The target is an Rrf2 family transcriptional regulator from Candidatus Glassbacteria.

Target sequence: MLSQTGQYALRAMGRLAAWSEDGKYHLARSISRELGIPQQYLSKVLHALARKGLLDSQRGRQGGFRLSRPAGEISLHEVLDPLEDLSRFEECLLGGIVCSDSRSCVIHDKWGELREKYVSFLKNTKLNQLVISR

Starting binder sequence: GPPFYDIPFEKMSDEEAERYYREMDREMEQMARNFLREARRRGLGRNPREMREAFEEWLDDHEDDLAARFGNEGLDEVREEMRDMLDELLEELQ

This is the structural model for those sequences.
């Protein structure tokens, strides 16, 4: 499952996607108020996304954040990759130990199939497909 | 400890992240309260507008301290939050 940071990131990016038609920047405080996300938590998330090139950032009262690319070009995987340790999905379900090829595990193959479907879903789902409403 | 800004998200549990950002907010509020206490001790702030103007000057004068404590990236958001905190404190004083 997604961490709270990942959930906040997807909610914020979905809102910015919904607001993206006018090309304007949006302040972290505006996004925070709209979504009910703590502002400093959100600020750190947004800056991390900007460092990875997913957002443009601009200083000042007329600044804030906006998508760097059209929402239909940004996958959920791209949003989550800088914020989540997605490699943890390679761990064995039974204890967080990464299963190896040299070791037989009753659920190893089935867990691997589920992980692949989850990662594929993240890679194939774009921000413009999110519905973020008030 | 390190500035609040530099810790990678993937190294934090949800509980650690919540505690971290609550601690950050608490520290920012304490700095705003300290400013208000000091400004009033010096005889400033009978007029909320004058207090806000003094606070803007204080934020500018302490930019290096704020950056060292909260990080350079995101400093605009820190300043905005502290302005809101000051406004709330001033409303309590009426």
């Amino acid at each position: 499952m997604l961490s709270q940071t990942g959930q906040y990131a997807l909610r914020a990016m979905g809102r910015l996607a919904a607001w993206s038609e006018d090309g304007k920047y949006h302040l972290a405080r505006s996004i925070s108020r709209e979504l009910g996300i703590p502002q400093q938590y959100l600020s750190k998330v947004l800056h991390a996304l900007a460092r990875k090139g997913l957002l443009d950032s601009q200083r000042g009262r007329q600044g804030g954040f906006r998508l760097s690319r059209p929402a239909g070009e940004i996958s959920l995987h791209e949003v989550l990759d800088p914020l989540e340790d997605l490699s943890r999905f390679e761990e064995c379900l039974l204890g967080g130990i990464v299963c190896s090829d040299s070791r037989s595990c009753v659920i190893h193959d089935k867990w691997g199939e589920l992980r692949e479907k989850y990662v594929s879903f993240l890679k194939n789902t774009k921000l413009n497909q999110l519905v973020i409403s008030r | 400890g390190p500035p609040f800004y530099d810790i990678p998200f993937e190294k934090m549990s949800d509980e650690e992240a919540e505690r971290y950002y609550r601690e950050m907010d608490r520290e920012m509020e304490q700095m705003a309260r300290n400013f208000l206490r000091e400004a009033r001790r010096r005889g400033l702030g009978r007029n909320p507008r004058e207090m806000r103007e003094a606070f803007e000057e204080w934020l500018d004068d302490h930019e290096d301290d704020l950056a060292a404590r909260f990080g350079n990236e995101g400093l605009d958001e820190v300043r905005e939050e502290m302005r809101d905190m000051l406004d709330e404190l001033l409303e309590e004083l009426q």

All structures and changes in binding described here were computed, not measured.

## Round 1: I7V, R52W and E81G

Together, I7V, R52W and E81G were predicted to make the binder tighter than the starting design, and all were carried forward. Binder loop residue V7 gained a backbone hydrogen bond to target K44. Position 52, in helix 2, made no persistent contact before or after, and position 81, in helix 3, still only grazed target Q39 and Q40. The gain could not be assigned to one replacement.

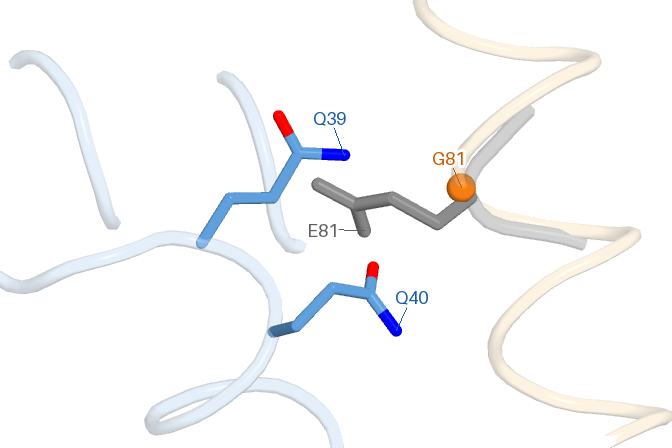
E81G near target Q39 and Q40, with the old binder overlaid on the new pose (old side chain gray, new residue orange, target residues blue). Only one of the repeated predictions is pictured each time, with dashes for its possible hydrogen bonds; only those that persist from model to model count as bonds in the text.

## Round 2: E18N

Carrying E18N, the modelled complex appeared less stable than the best design so far, and the replacement was not kept. In binder helix 1, E18 had hydrogen-bonded to target Y8 and rested against P38. The shorter asparagine bonded to target Q4 instead, while binder R22 and D25 lost contacts with target G36 and P38. A looser hold on that stretch may have outweighed new hydrogen bonds from helix 3.

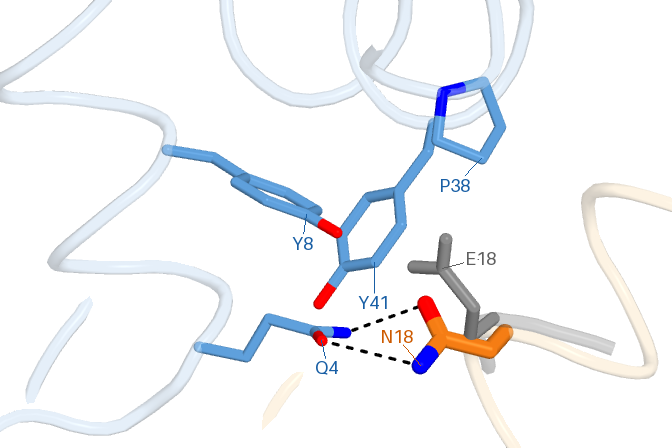
E18N with target Q4, Y8, P38 and Y41.

## Round 3: Y21F

After Y21F, the predicted interface was plausibly more stable, and the replacement was retained. Both rings, projecting from binder helix 1, lay against target P38, Q40 and Y41. Removing a hydroxyl that had no evident target partner may have made the ring cheaper to bury, although the contacts themselves showed no gain.

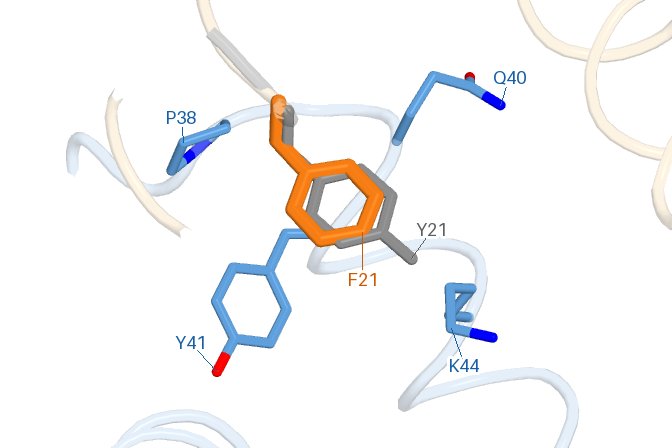
Y21F with target P38, Q40, Y41 and K44.

## Round 4: F9L

F9L was predicted to be strongly detrimental and was rejected. F9, in the binder's N-terminal loop, had leaned on target Y41. With leucine the binder could not be placed reliably, so the effect of losing the aromatic contact could not be traced.

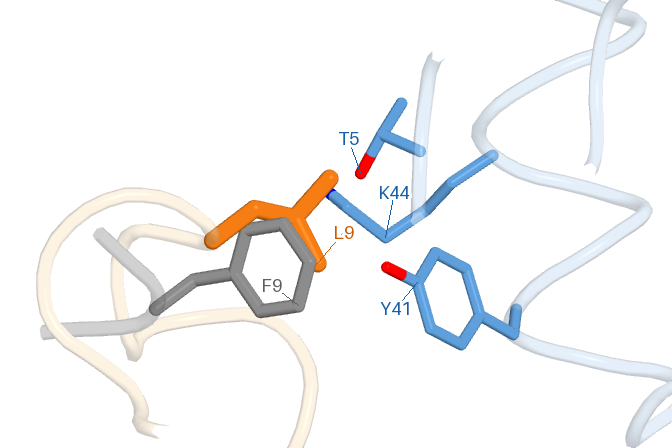
F9L overlaid on the earlier pose, with target T5, Y41 and K44.

## Round 5: E92Y

The E92Y variant was computed to bind much more weakly than the best design so far and was dropped. E92, at the end of binder helix 3, had only brushed target R33, and tyrosine found no lasting partner. The binder shifted, its D14 and R22 losing hydrogen bonds to the target. Negative charge near the arginine may have mattered more than the faint contact suggested.

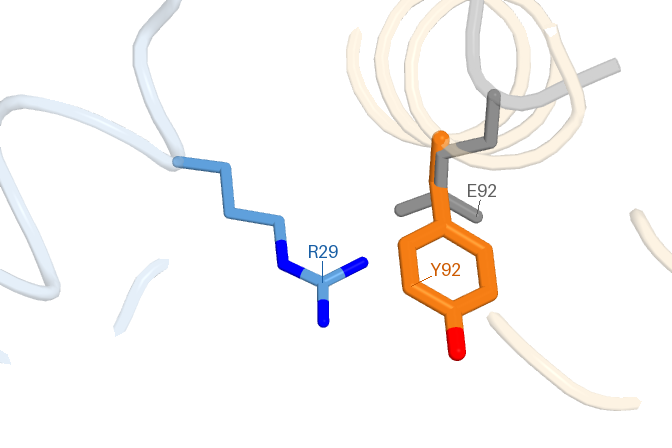
E92Y near target R29, with the old binder overlaid on the new pose.

## Round 6: R83K

R83K was predicted to disfavor complex formation and was not adopted. Neither arginine nor lysine at this site in binder helix 3 touched the target consistently, and the charge was conserved. The contacts did not explain the result.

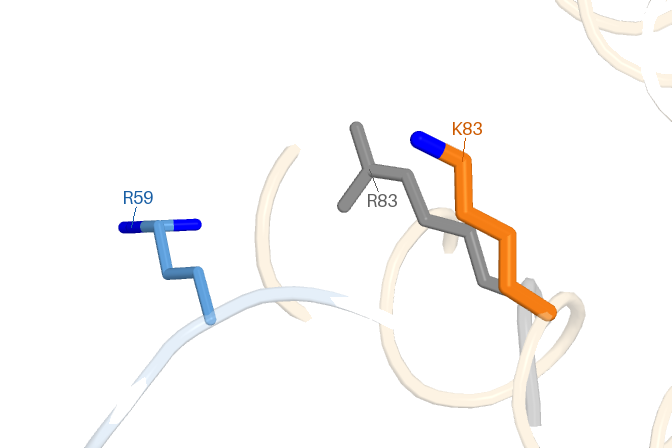
R83K with target R59.

## Round 7: E77S and E80I

E77S with E80I likely made the binder far looser in the model, and both were discarded. In binder helix 3, E77 had lain against target H47 and bonded through its backbone to Q40, while E80 had hydrogen-bonded to H47. The variant had no dependable placement. Removing two carboxylates from this polar patch was a plausible cause, though their shares were not separated.

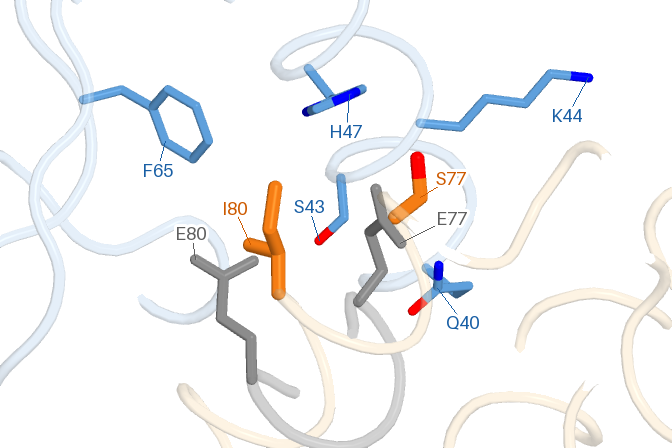
E77S and E80I with target Q40, S43, K44, H47 and F65.

## Round 8: A17L, R83M and E88D

With A17L, R83M and E88D, the computed complex appeared far less stable than the best design so far, which stood unchanged. Binder L17 met target Y41 more fully than alanine had, M83 stayed clear of the target, and D88 preserved the salt bridges to target R29 and R33. Elsewhere, binder E29 lost its salt bridge to target R29, and binder E77 its backbone bond to target Q40. No single replacement could be blamed.

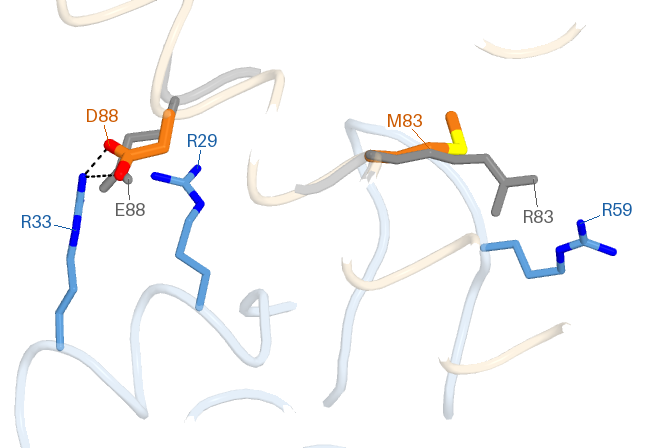
E88D and R83M with target R29, R33 and R59.

## Round 9: D14L and E92Q

Following D14L and E92Q, the predicted interface was much less stable, and neither was kept. D14, in binder helix 1, had contacted target Q4 and hydrogen-bonded to it through the backbone, while binder E92 had grazed target R33. No reliable pose emerged. Each replacement removed a negative charge, and either could have contributed.

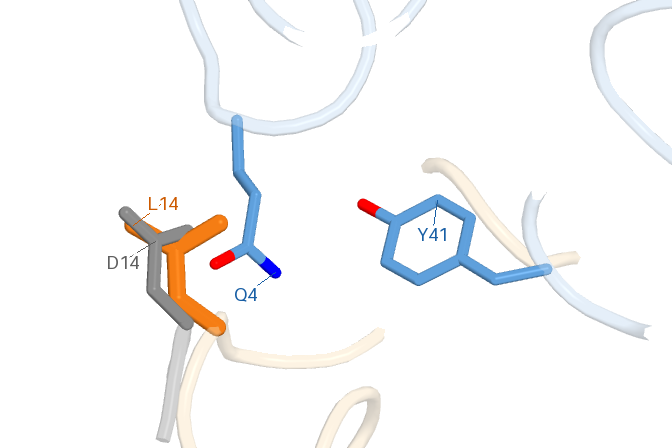
D14L overlaid on the earlier pose, with target Q4 and Y41.

## Round 10: E29I

The computed verdict on E29I was strongly detrimental, so glutamate remained. E29, in binder helix 1, had formed a salt bridge with target R29, which isoleucine could not supply. Binder residues 77, 80 and 81 also lost hydrogen bonds to target Q40, H47 and Q39, respectively. Despite new contacts elsewhere, this suggested that the charge pair had helped position helix 3.

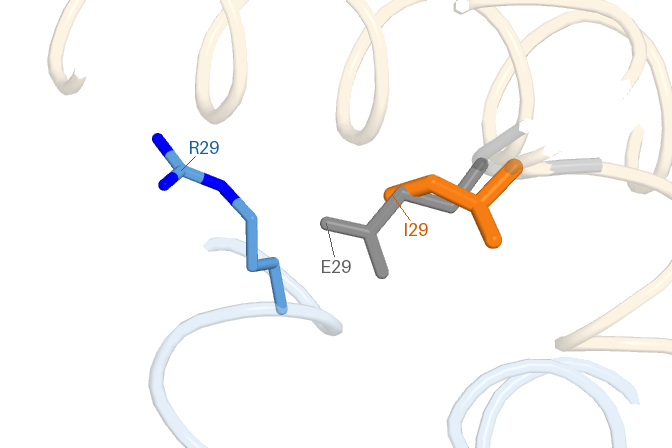
Binder replacement E29I with target R29.

## Round 11: E18N

Evaluated again, now alongside F21, E18N was predicted to bind more strongly than the best design so far and was carried forward. Binder N18 kept the glutamate's hydrogen bond to target Y8 and its contact with P38, and added a hydrogen bond to Q4. An amide can both donate and accept, which may have suited these partners. The contrast with round 2 suggested that its value depended on the neighboring ring or on small differences in pose.

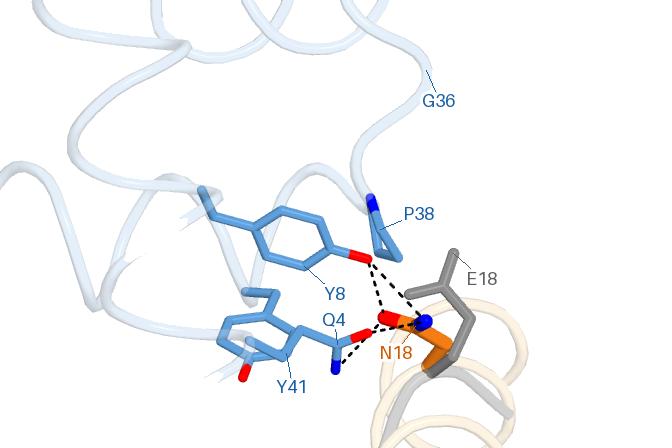
E18N with target Q4, Y8, G36, P38 and Y41.

## Round 12: N18V, R22E and W52R

N18V, R22E and W52R together were predicted to disfavor complex formation strongly and were rejected. Valine at binder position 18 could not reproduce the hydrogen bonds to target Q4 and Y8. Binder position 22 lost its contact with target P38, and position 52 its contact with target R61. The binder shifted and F21 also left target P38, so the losses could not be weighed individually.

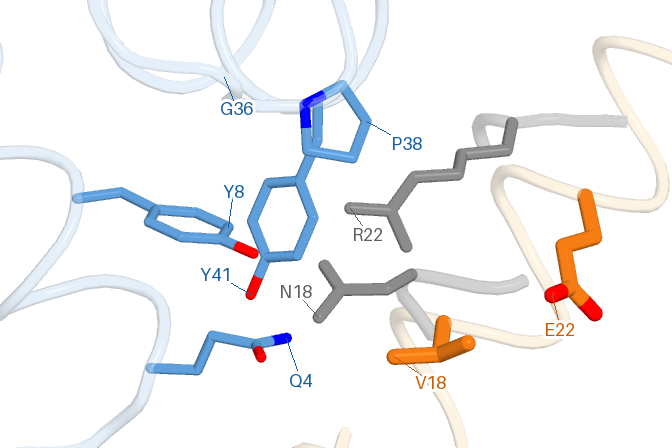
N18V and R22E with target Q4, Y8, G36, P38 and Y41.

## Round 13: D14N, N18D and M28T

D14N, N18D and M28T, all in helix 1, made the binder much looser by prediction and were set aside. Binder N14 retained the contacts with target Q4, D18 kept its hydrogen bonds but left target P38, and T28 added a hydrogen bond to target Q40. In helix 3, binder E77 lost its backbone bond to target Q40, and D84 came away from target L27 and R29. The modest local changes did not explain so large a decline.

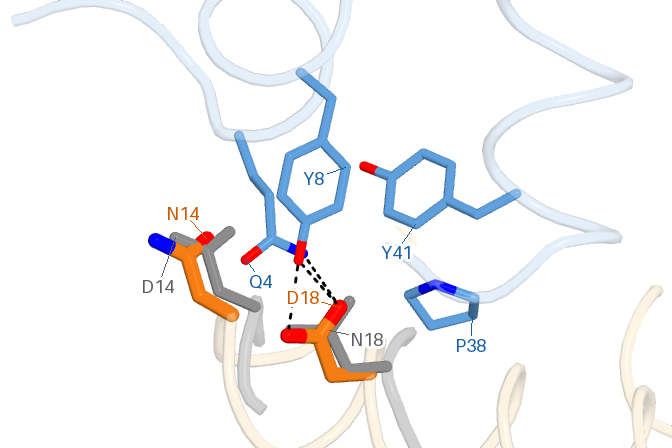
N18D and D14N with target Q4, Y8, P38 and Y41.

## Round 14: E92R

Carrying E92R, the modelled complex appeared far less stable than the best design so far, and the replacement was dropped. Binder E92 had had no regular partner, whereas arginine brought positive charge close to target R29. The pose moved, and binder E29, E77 and E80 each lost a polar interaction. Repulsion may have contributed, but since uncharged tyrosine also fared poorly, loss of the acid was the simpler shared explanation.

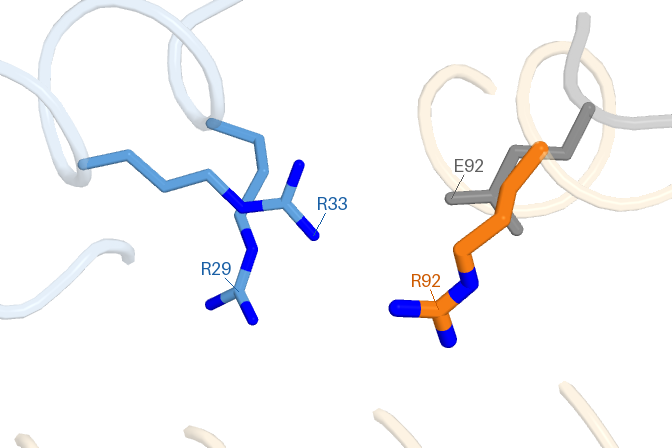
E92R near target R29 and R33, with the old binder overlaid on the new pose.

## Round 15: F9L and L75V

With F9L and L75V, the predicted interface was plausibly more stable, and both were retained. Binder F9 had touched target Y41 and K44; in a shifted pose, L9 nestled among target T5, K44, V45 and L83, a largely nonpolar surface suited to leucine. Binder V75, in helix 3, only skimmed target R59. Binder E10 and A17 gained contacts with target L83 and Y41, respectively, while N18 lost its bond to target Y8. Given round 4, leucine apparently depended on V75, the intervening N18, or both.

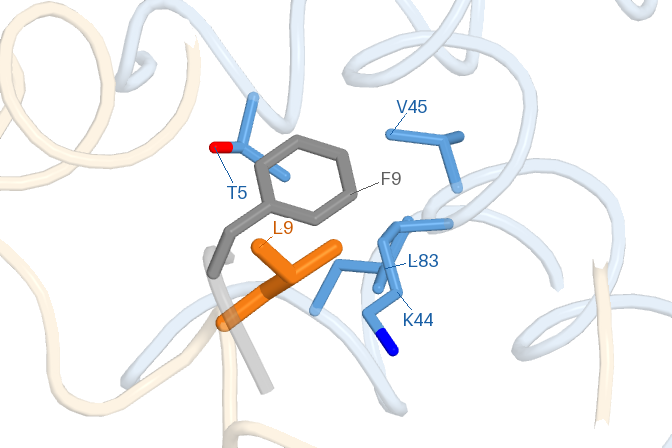
F9L with target T5, K44, V45 and L83, the old binder overlaid on the new pose.

## Round 16: E73I

E73I was predicted to be detrimental and was not kept. E73, in the binder loop before helix 3, had lain against target H47 and R51 and formed a salt bridge with R51. Isoleucine held neither residue, and the binder adopted a different pose, suggesting that the charge pair had helped anchor the loop.

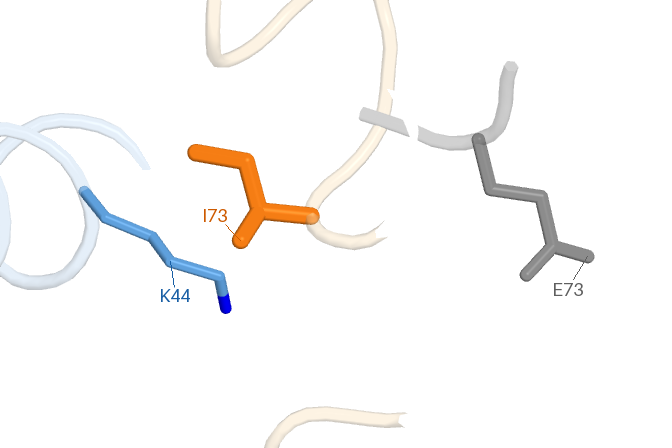
E73I near target K44, with the old binder overlaid on the new pose.

## Round 17: E80R

The E80R variant was computed to bind far more weakly than the best design so far and was rejected. In the current pose, binder E80 had formed a salt bridge with target R29. Arginine reached instead to target L27 and the backbone of G60. These contacts apparently did not compensate for placing positive charge where the target had paired with an acid.

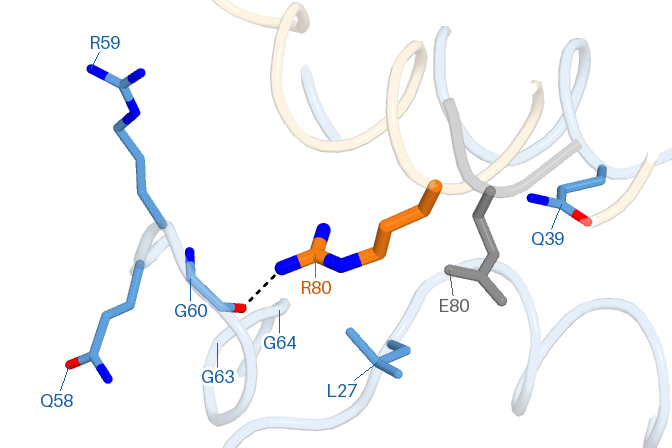
E80R with target L27, Q39, R59 and G60 among the surrounding residues.

## Round 18: N18D and E77D

N18D with E77D likely disfavored formation of the modelled complex, and neither was adopted. Binder D18 still hydrogen-bonded to target Q4. Binder D77 kept the bonds to target Q39, Q40, S43 and H47 but, being shorter, no longer touched A28. That lost contact or the added charge at position 18 could have been responsible.

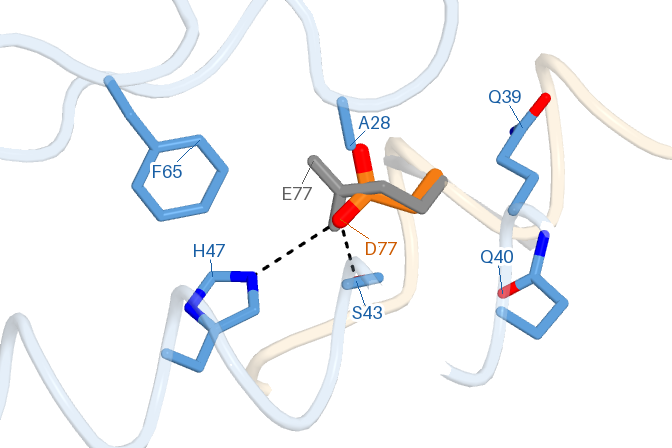
E77D with target A28, Q39, Q40, S43, H47 and F65.

## Round 19: L9F and D14T

L9F and D14T were predicted to leave the binder much looser than the best design so far, and both were discarded. Binder L9 had sat among target T5, K44, V45 and L83, and binder D14 had hydrogen-bonded to the backbone of target Q4. The variant could not be positioned with confidence. Since phenylalanine had occupied much the same site in the starting design, its bulk alone was an unconvincing explanation, and the lost aspartate may have mattered.

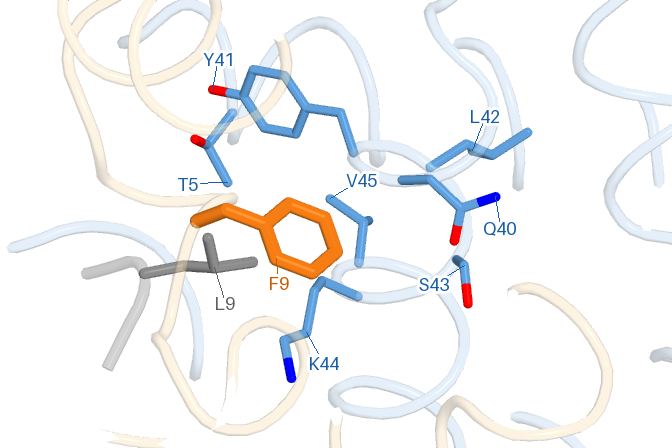
L9F overlaid on the earlier pose, with target T5 and residues Q40 through V45.

## The resulting design and the target's preferences

The best design overall came from round 15 and carried I7V, F9L, E18N, Y21F, R52W, L75V and E81G. It was predicted to bind far better than the starting design, through a confidently modelled interface.

Final binder sequence: GPPFYDVPLEKMSDEEANRYFREMDREMEQMARNFLREARRRGLGRNPREMWEAFEEWLDDHEDDLAARFGNEGVDEVREGMRDMLDELLEELQ

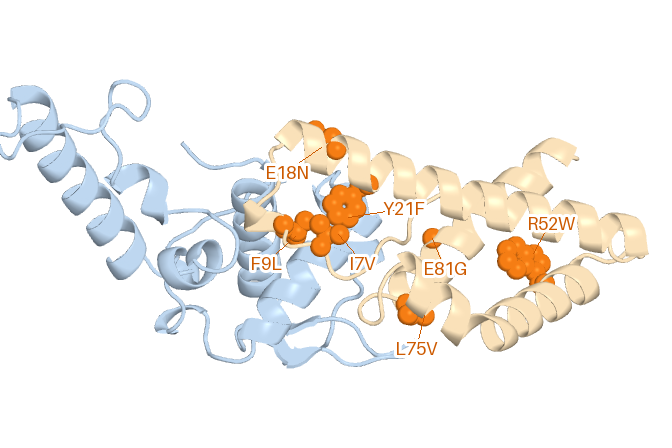
The final complex, with the target pale blue, the binder pale orange and side chains that differ from the start shown as orange spheres.

The predictions favored nonpolar side chains on the binder's N-terminal loop and helix 1. These were L9 against target T5, K44, V45 and L83, A17 against Y41, F21 rather than tyrosine across Q40, Y41 and K44, and M24 and M28 against Q40. Beside them, target Q4 was best served by small polar residues, binder D14 and N18. The preferences for L9 and N18 depended on the rest of the sequence.

Elsewhere, the predictions favored acids facing the target's basic residues. Binder D6 paired with target K44, E63 and D76 with R59, E73 with R51, and E80 and D84 with R29, although only E73 and E80 among these were replaced individually. Binder E77 was central, bonding to target Q39, Q40, S43 and H47 while reaching A28.

The changes to avoid, by prediction, were isoleucine in place of binder E29 or E73, positive charge at positions 80 or 92, and tyrosine at 92. Every variant that replaced D14 or shortened E77 also fared worse, though always alongside other replacements. Binder R83 and E92 were best left alone despite making little direct contact with the target.